Mutating a minibinder against a PHP domain-containing protein

The target was a PHP domain-containing protein, or possibly one domain of it: MAGDLHTHSTCSDGSVPIHRLPLMAARLGLSALALSDHDTTLSAQYAYDHPVQDGVRLIPAAELTGYDFERSHRVHLLTFWPDLDCPALRRHCDIMRQRRNECALQSCREIEALYPQFRTEQALEYAQDSGVLFKSGIMQALQQLGLCDGIYTGLYHELFGWEPRGKCLHSPTYPPVREVLATAKAAGAVVVFAHPTVYKSMPLLRELVAEGAIDGIEVHHPRNSPEDRAECAELCKKHDLIVTGGSDFHGANHGKPHPVGACVTEDDQIARIEALARKRRGGAL

The starting minibinder was: GDYYSDDDASAEADREFYQRQRNGDDDDRRRRSNRRPLTPAERERLLAAMRRYLPGYSDEQLERLID

Predicted structure:
């Protein structure tokens, strides 16, 4: 049996409420699911409160965002079994929530000037579950008003594109990746380097593996190139690292949607994650 | 950019953004001049929505987020 260890709900930028994801996993025959929402403890708390739901084991998780200033790219670190009472983890999540909301509110105020039908308070309804207004929520509000046919259409690129820079694009400051690693360690979490192809982060990955800084690599992800997947698998074999996979499911809030279970983590690797987390947290999870 | 998630960015765009931040670039200040002023009623509706959907903020913090 296998699990999907990389999914997003309305606790971050996904479109599906967190309570509905376990049934989706169950219907696909998955044994486990990680609700790994961005820079939040909400979905990890849900998993701690519901260790099994709909016959599916829920693995507490968070996808933490950092920045490699040396190589100038973002980095995602999947963290499994974090101690939610860890002050450093709470601070990271609070800061990222505040920074994202500042950016989103700036964007919304600019959109109001471009589109008189748009009102920021209507977009804020899409922050109901997460407490964070993501660009996906802004686009959902625009779509509800009939201003675009989908959330990743031409209007998205006009407002939030990176090249050329969108009219309303604002990005939060992310903490240095090694600060995020230290936060994950302080929380006793199992740390898995996410989808290295997405941010072209194989050079950073090789460095962190050589240092023994991470516990696993997300080898199986829809956006990993075949070349990067092969190198990640080789690194895991050579360094005895945990091999994970996940779909990066976002529901409808994805430009090229992948269903739950599109990539999976095998049960023996899920067991390795849990065993390591127990060791780091003194036996109790 | 990347179409897969809300946090989409290229490494090149991230580098340019953070360089401007560290150098004190006023680009975001100039773009704010293109924002429509809020009436008092619009401001109150926005603050009410922020209180409802953005937990963990004091009223002072919410007002700073609008300003």

All structures, and all verdicts on whether a mutation strengthened, weakened or maintained binding, came from computation rather than measurement.

The first variant combined Y4L, A9M, R31E and R36N, and was predicted to bind about as well as the start, which remained the baseline. L4 lost the tyrosine's contacts with target R223, H254 and K256. E31 gave up a salt bridge to target E110 and hydrogen bonds to the target backbone at G166, K167 and L169. M9 still touched target W162, and N36 kept a backbone hydrogen bond to target R109. The contacts did not explain why the losses cost so little.

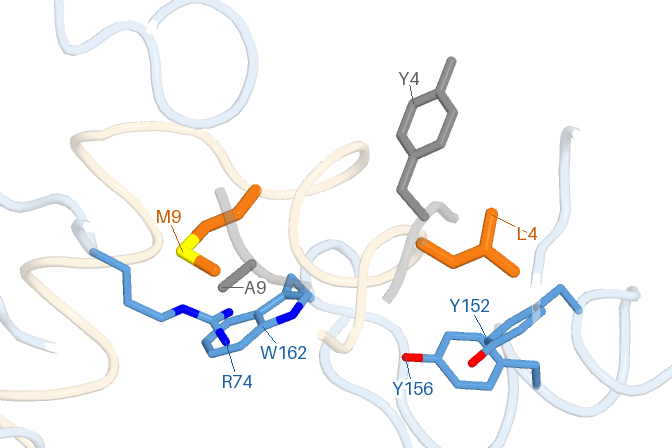
Y4L and A9M, with the old binder laid onto the new pose, old side chains gray, new ones orange, and target R74, Y152, Y156 and W162 blue. The close-ups each come from a single predicted structure, whose polar contacts are dashed; the text follows the consensus of the predictions, so the two can differ.

D7E, D14E, F17Y and R35L together were expected to help, and became the baseline. In the binder's first helix, Y17 lay against target W162, R165 and H170 and hydrogen-bonded to the backbone of target S171, while E14 kept the salt bridge to target R74 and reached target W162. L35 removed a positive charge beside target R109. These gains plausibly outweighed the polar contacts lost at binder position 7, but no single mutation could be credited.

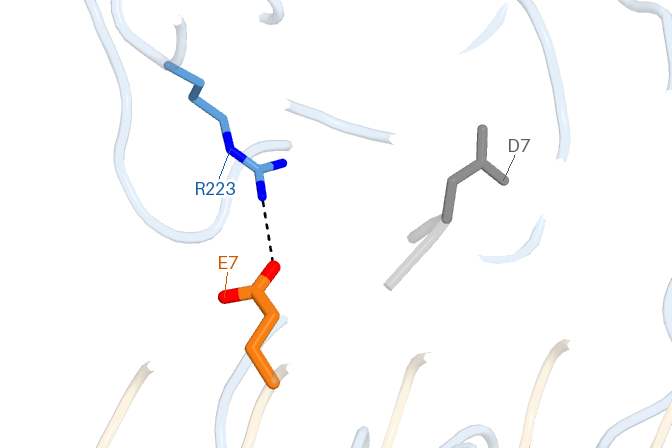
D7E near target R223, with the old binder overlaid on the new pose.

L46V left predicted binding about the same and was not kept. Valine rested against target T120 as leucine had, suggesting that a smaller hydrophobic side chain sufficed here in the binder's third helix.

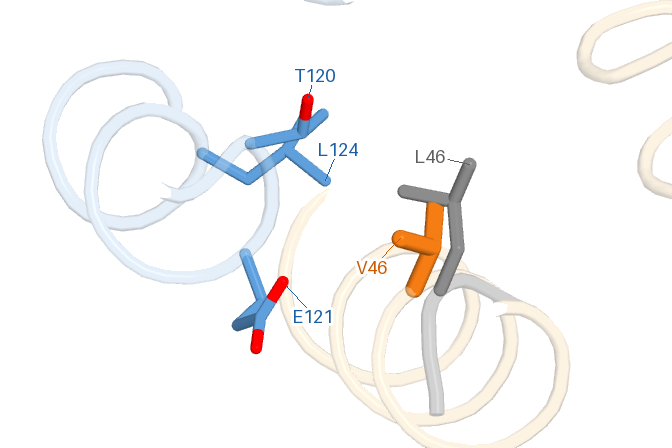
L46V beside target T120, E121 and L124.

A variant with A9R, Y17W, R31Y and L65Y was predicted to bind more weakly. The pose shifted, W17 lacked the hydrogen bond to target S171, and Y31 lost those to target G166 and K167. R9 met target E163, while Y65 lost target N101. The new aromatic rings may have been poor replacements for groups that bonded to the target backbone.

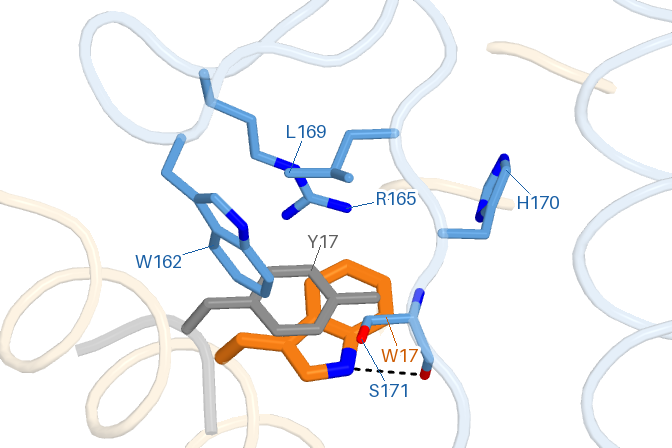
Y17W among target W162, R165, H170 and S171.

S10M was expected to make no real difference, and the baseline stood. Methionine reached from the binder's opening loop to target W162, which serine had only grazed, but the extra hydrophobic contact brought no evident benefit.

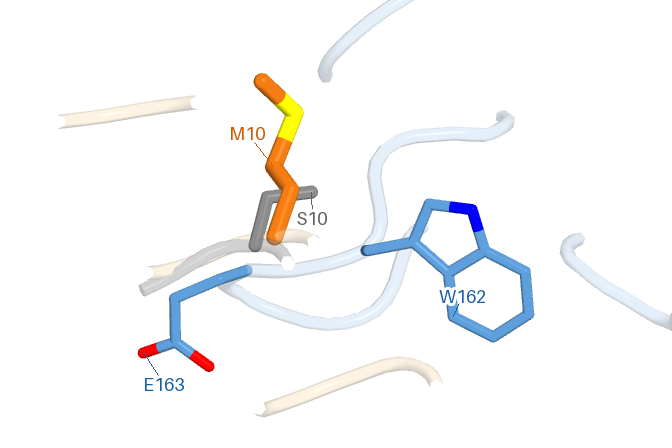
S10M with target W162 and E163.

Y17T alone was expected to hurt. Threonine still touched target W162 and R165 but lost the hydrogen bond to the backbone of target S171. Next door, binder Y18 lost its hydrogen bonds to target S171 and P172. Both threonine and tyrosine carry a hydroxyl, so the ring's reach and breadth probably mattered for seating the helix against this target loop.

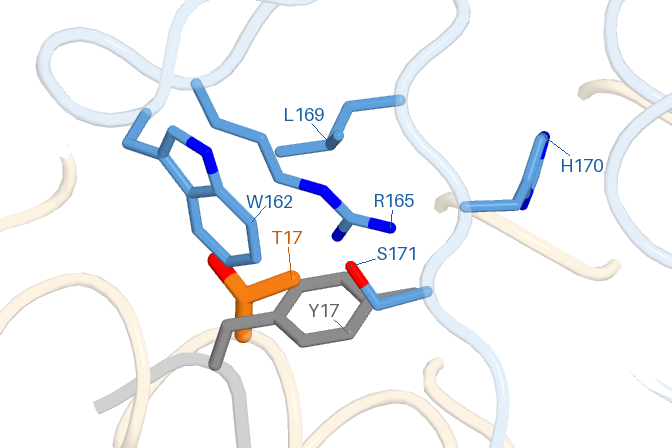
Y17T with target W162, R165, L169 and S171.

With E14D, R31N, L35S and Y53R, the design was predicted to bind more weakly. D14 kept its salt bridge to target R74 but left target W162, N31 made no lasting contact, and S35 lost target E110. R53 gained a salt bridge to target E125, which apparently could not make up for the shortened side chains elsewhere.

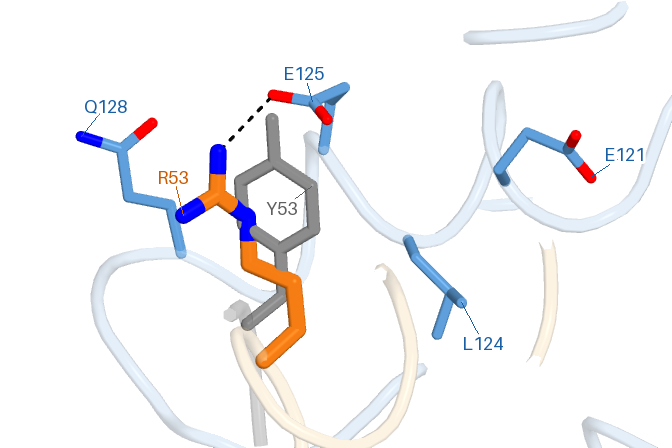
Y53R facing target E121, L124, E125 and Q128.

D28S was predicted to make the design bind more tightly, and it joined the baseline. In the binder's second helix, aspartate had formed a salt bridge with target R165 and a hydrogen bond with target H170. Serine hydrogen-bonded to both, and its backbone bonded to target Q106. A small, neutral hydroxyl seemed to fit this spot better than a carboxylate, even beside an arginine.

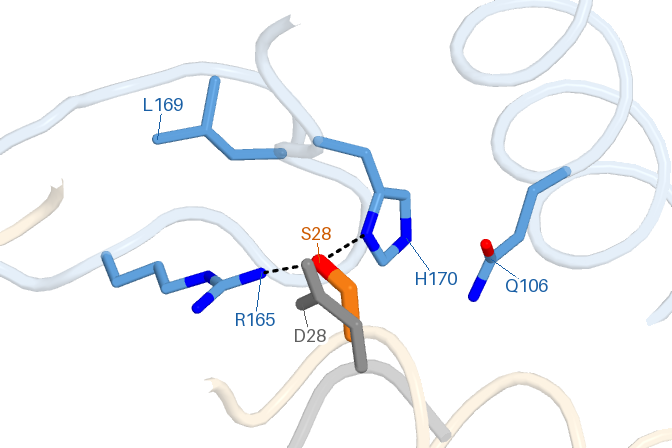
D28S amid target Q106, R165, L169 and H170.

The combination of D6N, R31D, L38A and I66T was expected to hurt badly. None of the new residues held a stable contact. Binder position 6 lost its salt bridge to target K135, position 31 its bonds to the target backbone, and position 38 its contact with target R109. Binder S28 also lost its hydrogen bonds, suggesting that the damage spread beyond the mutated sites.

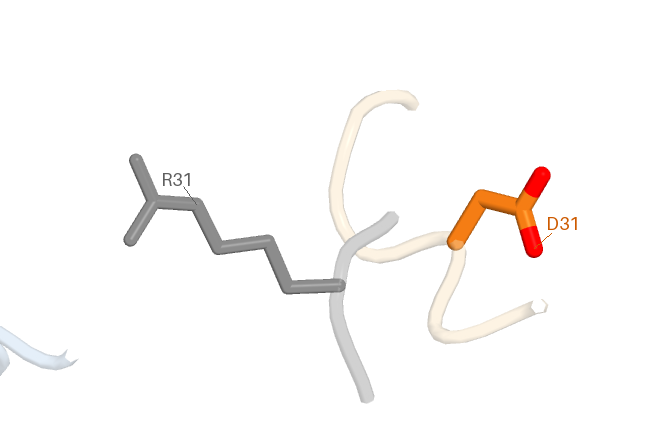
R31D, with the old binder overlaid on the new pose and no target residue near enough to draw.

Y17N, Q19H, R31K and L65Q gave a variant predicted to bind far more weakly. N17 hydrogen-bonded to target R165 instead of S171, and binder Y18 lost its hydrogen bonds, as it had with Y17T. K31 preserved the charge and the bond to target K167, but not that to G166. Q65 lost target N101, and H19 was disengaged. Removing the tyrosine probably contributed, given its effect alone.

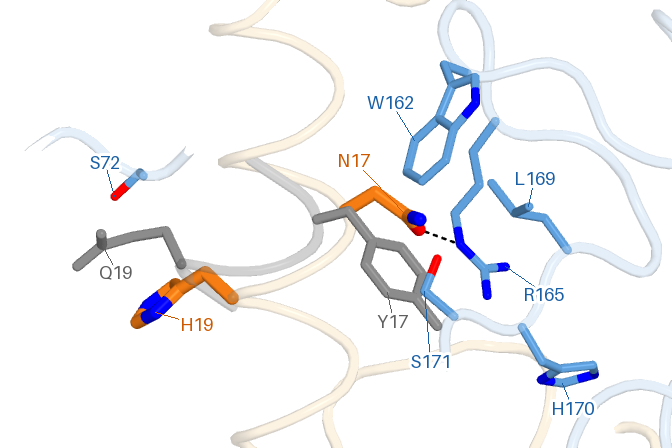
Y17N and Q19H with target S72, W162, R165 and S171.

E7D, E14D, Q21V and S28D were together expected to hurt severely. D7 left target H76 for W162, D14 lost the salt bridge to target R74, and V21 and D28 had no persistent partners. Three of these mutations restored starting aspartates, whose length or charge likely suited these sites less well.

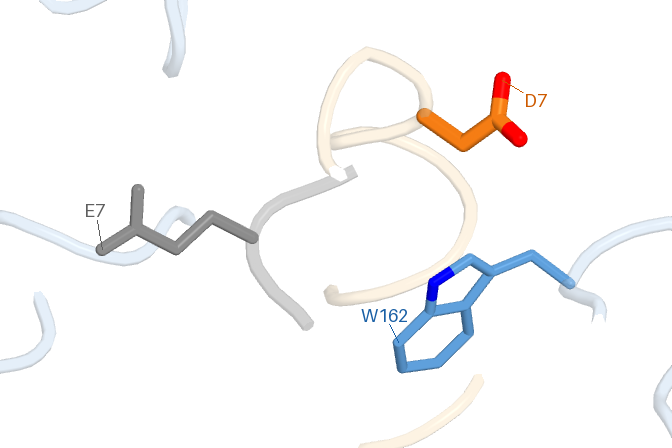
E7D near target W162, with the old binder overlaid on the new pose.

The variant carrying A13L, R32D, R36I and R45Y was predicted to bind much more weakly. The original residues had engaged target W162, Q106, R109 and E121, respectively, the last through a salt bridge. The mutant could not be placed reliably on the target, so its contacts offered no explanation.

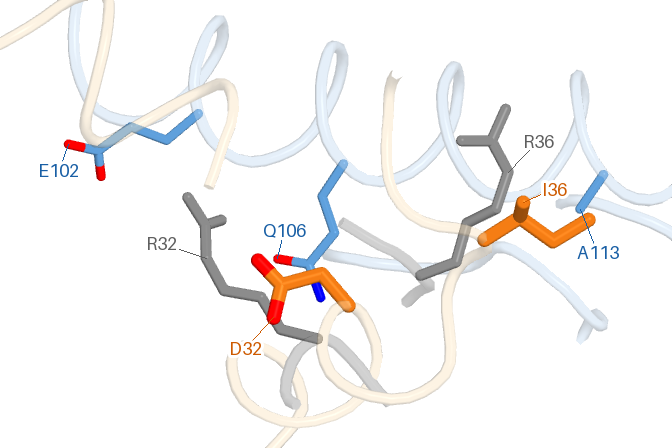
R36I and R32D with target E102, Q106 and A113.

Y4H, A13L, P55W and L65F, taken together, were expected to hurt. The larger side chains added contacts: L13 with target E163, W55 with target L42, S130 and G131, and F65 with target Q98. However, H4 lost the backbone hydrogen bond to target G255, and binder R31 let go of target G166 and H170. Added bulk may have disturbed existing interactions.

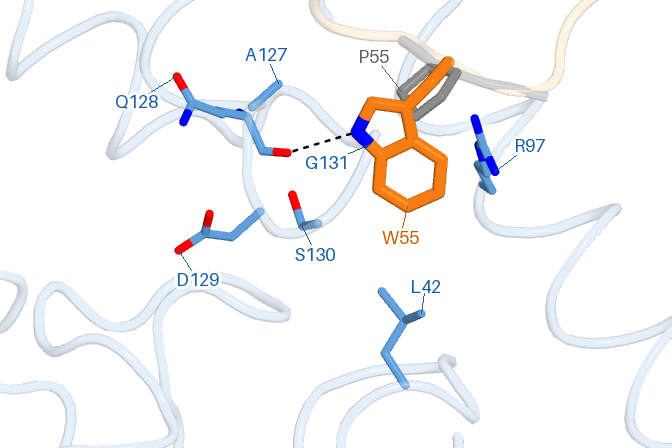
P55W among target L42, R97, Q128, S130 and G131.

Weaker binding was predicted for S5W, Q21N, S28Q and G56Q in combination.

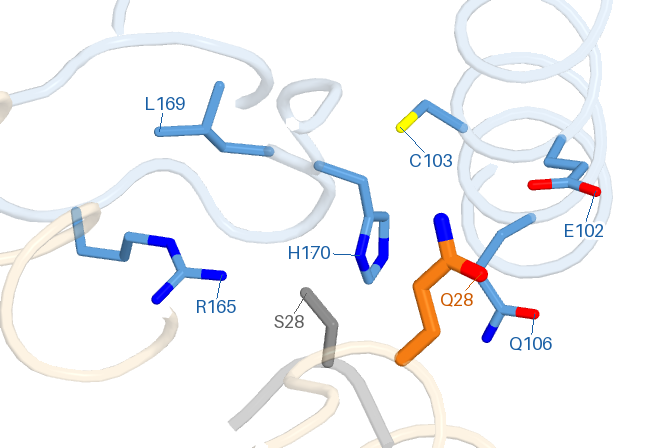
S28Q with target Q106, R165 and H170.

Q21V by itself was predicted to be roughly neutral, and was not carried forward. Valine lost the glutamine's hydrogen bond to target T173, so that bond appeared dispensable. This suggested that other mutations drove the declines in the earlier variants that altered binder position 21. In the preceding variant, W5 and N21 made no stable contact and Q56 gained a bond to the backbone of target G131, but Q28 lost serine's hydrogen bonds to target Q106, R165 and H170, perhaps because it was too long.

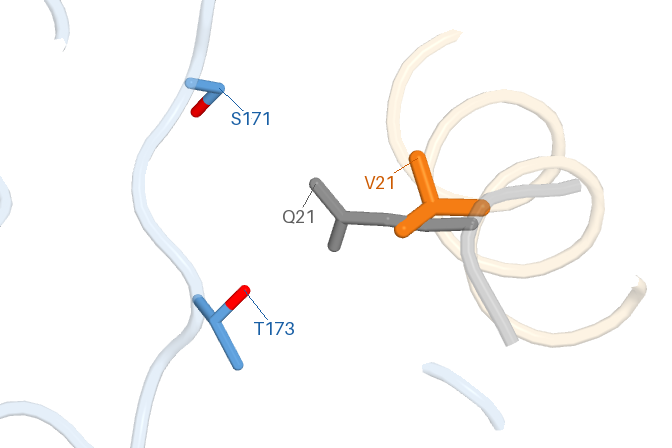
Q21V beside target S171 and T173.

With E14D, Y17F, Y18N and S28D, the design was predicted to bind far more weakly. F17, lacking the hydroxyl, touched target S171 without a hydrogen bond. N18 bonded to target Y67 but lost target S171, P172 and Y174. D14 retained the salt bridge to target R74, yet D28 only brushed the target, and binder R31 lost its bonds to the target backbone. The grip on this long target loop seemed to loosen as a whole.

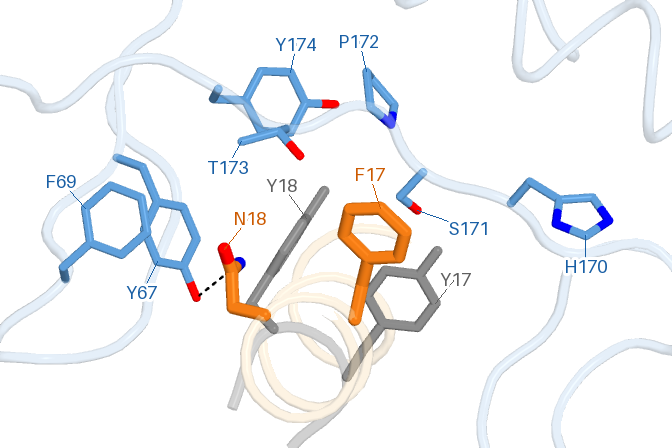
Y17F and Y18N with target Y67, S171, P172 and Y174.

The best design overall carried D7E, D14E, F17Y, D28S and R35L, and was predicted to bind more tightly than the start, with a confidently modelled interface: GDYYSDEDASAEAEREYYQRQRNGDDDSRRRRSNLRPLTPAERERLLAAMRRYLPGYSDEQLERLID

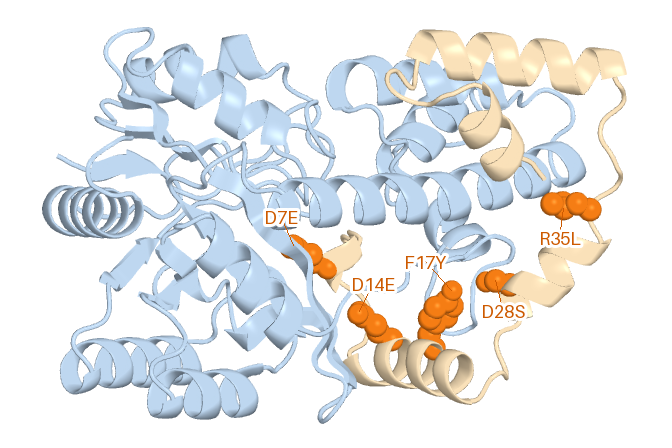
The final complex, with the target pale blue, the binder pale orange and side chains that differ from the start as orange spheres.

The predictions favored a binder that held the target loop from W162 to Y174 through aromatic packing and hydrogen bonds, many of them to its backbone. The clearest evidence, from single mutations, supported tyrosine at binder position 17 and a small, neutral serine at 28. Combined mutations more tentatively supported binder Y18, a glutamate at 14 spanning target R74 and W162, and a leucine at 35 against target R109. Binder R31 also bonded to the loop, although its loss was tolerated in the first variant. Binder Y53, L54 and L65 added a largely hydrophobic patch against the target helices bearing L105 and L124, while binder positions 10, 21 and 46 each tolerated a substitution.

The predictions argued against threonine at binder position 17 and aspartate at 28 and, less directly, against any other tested replacement of Y17 or Y18, shortening E14, or adding bulk at several sites at once. An extra contact or salt bridge did not by itself mean tighter predicted binding.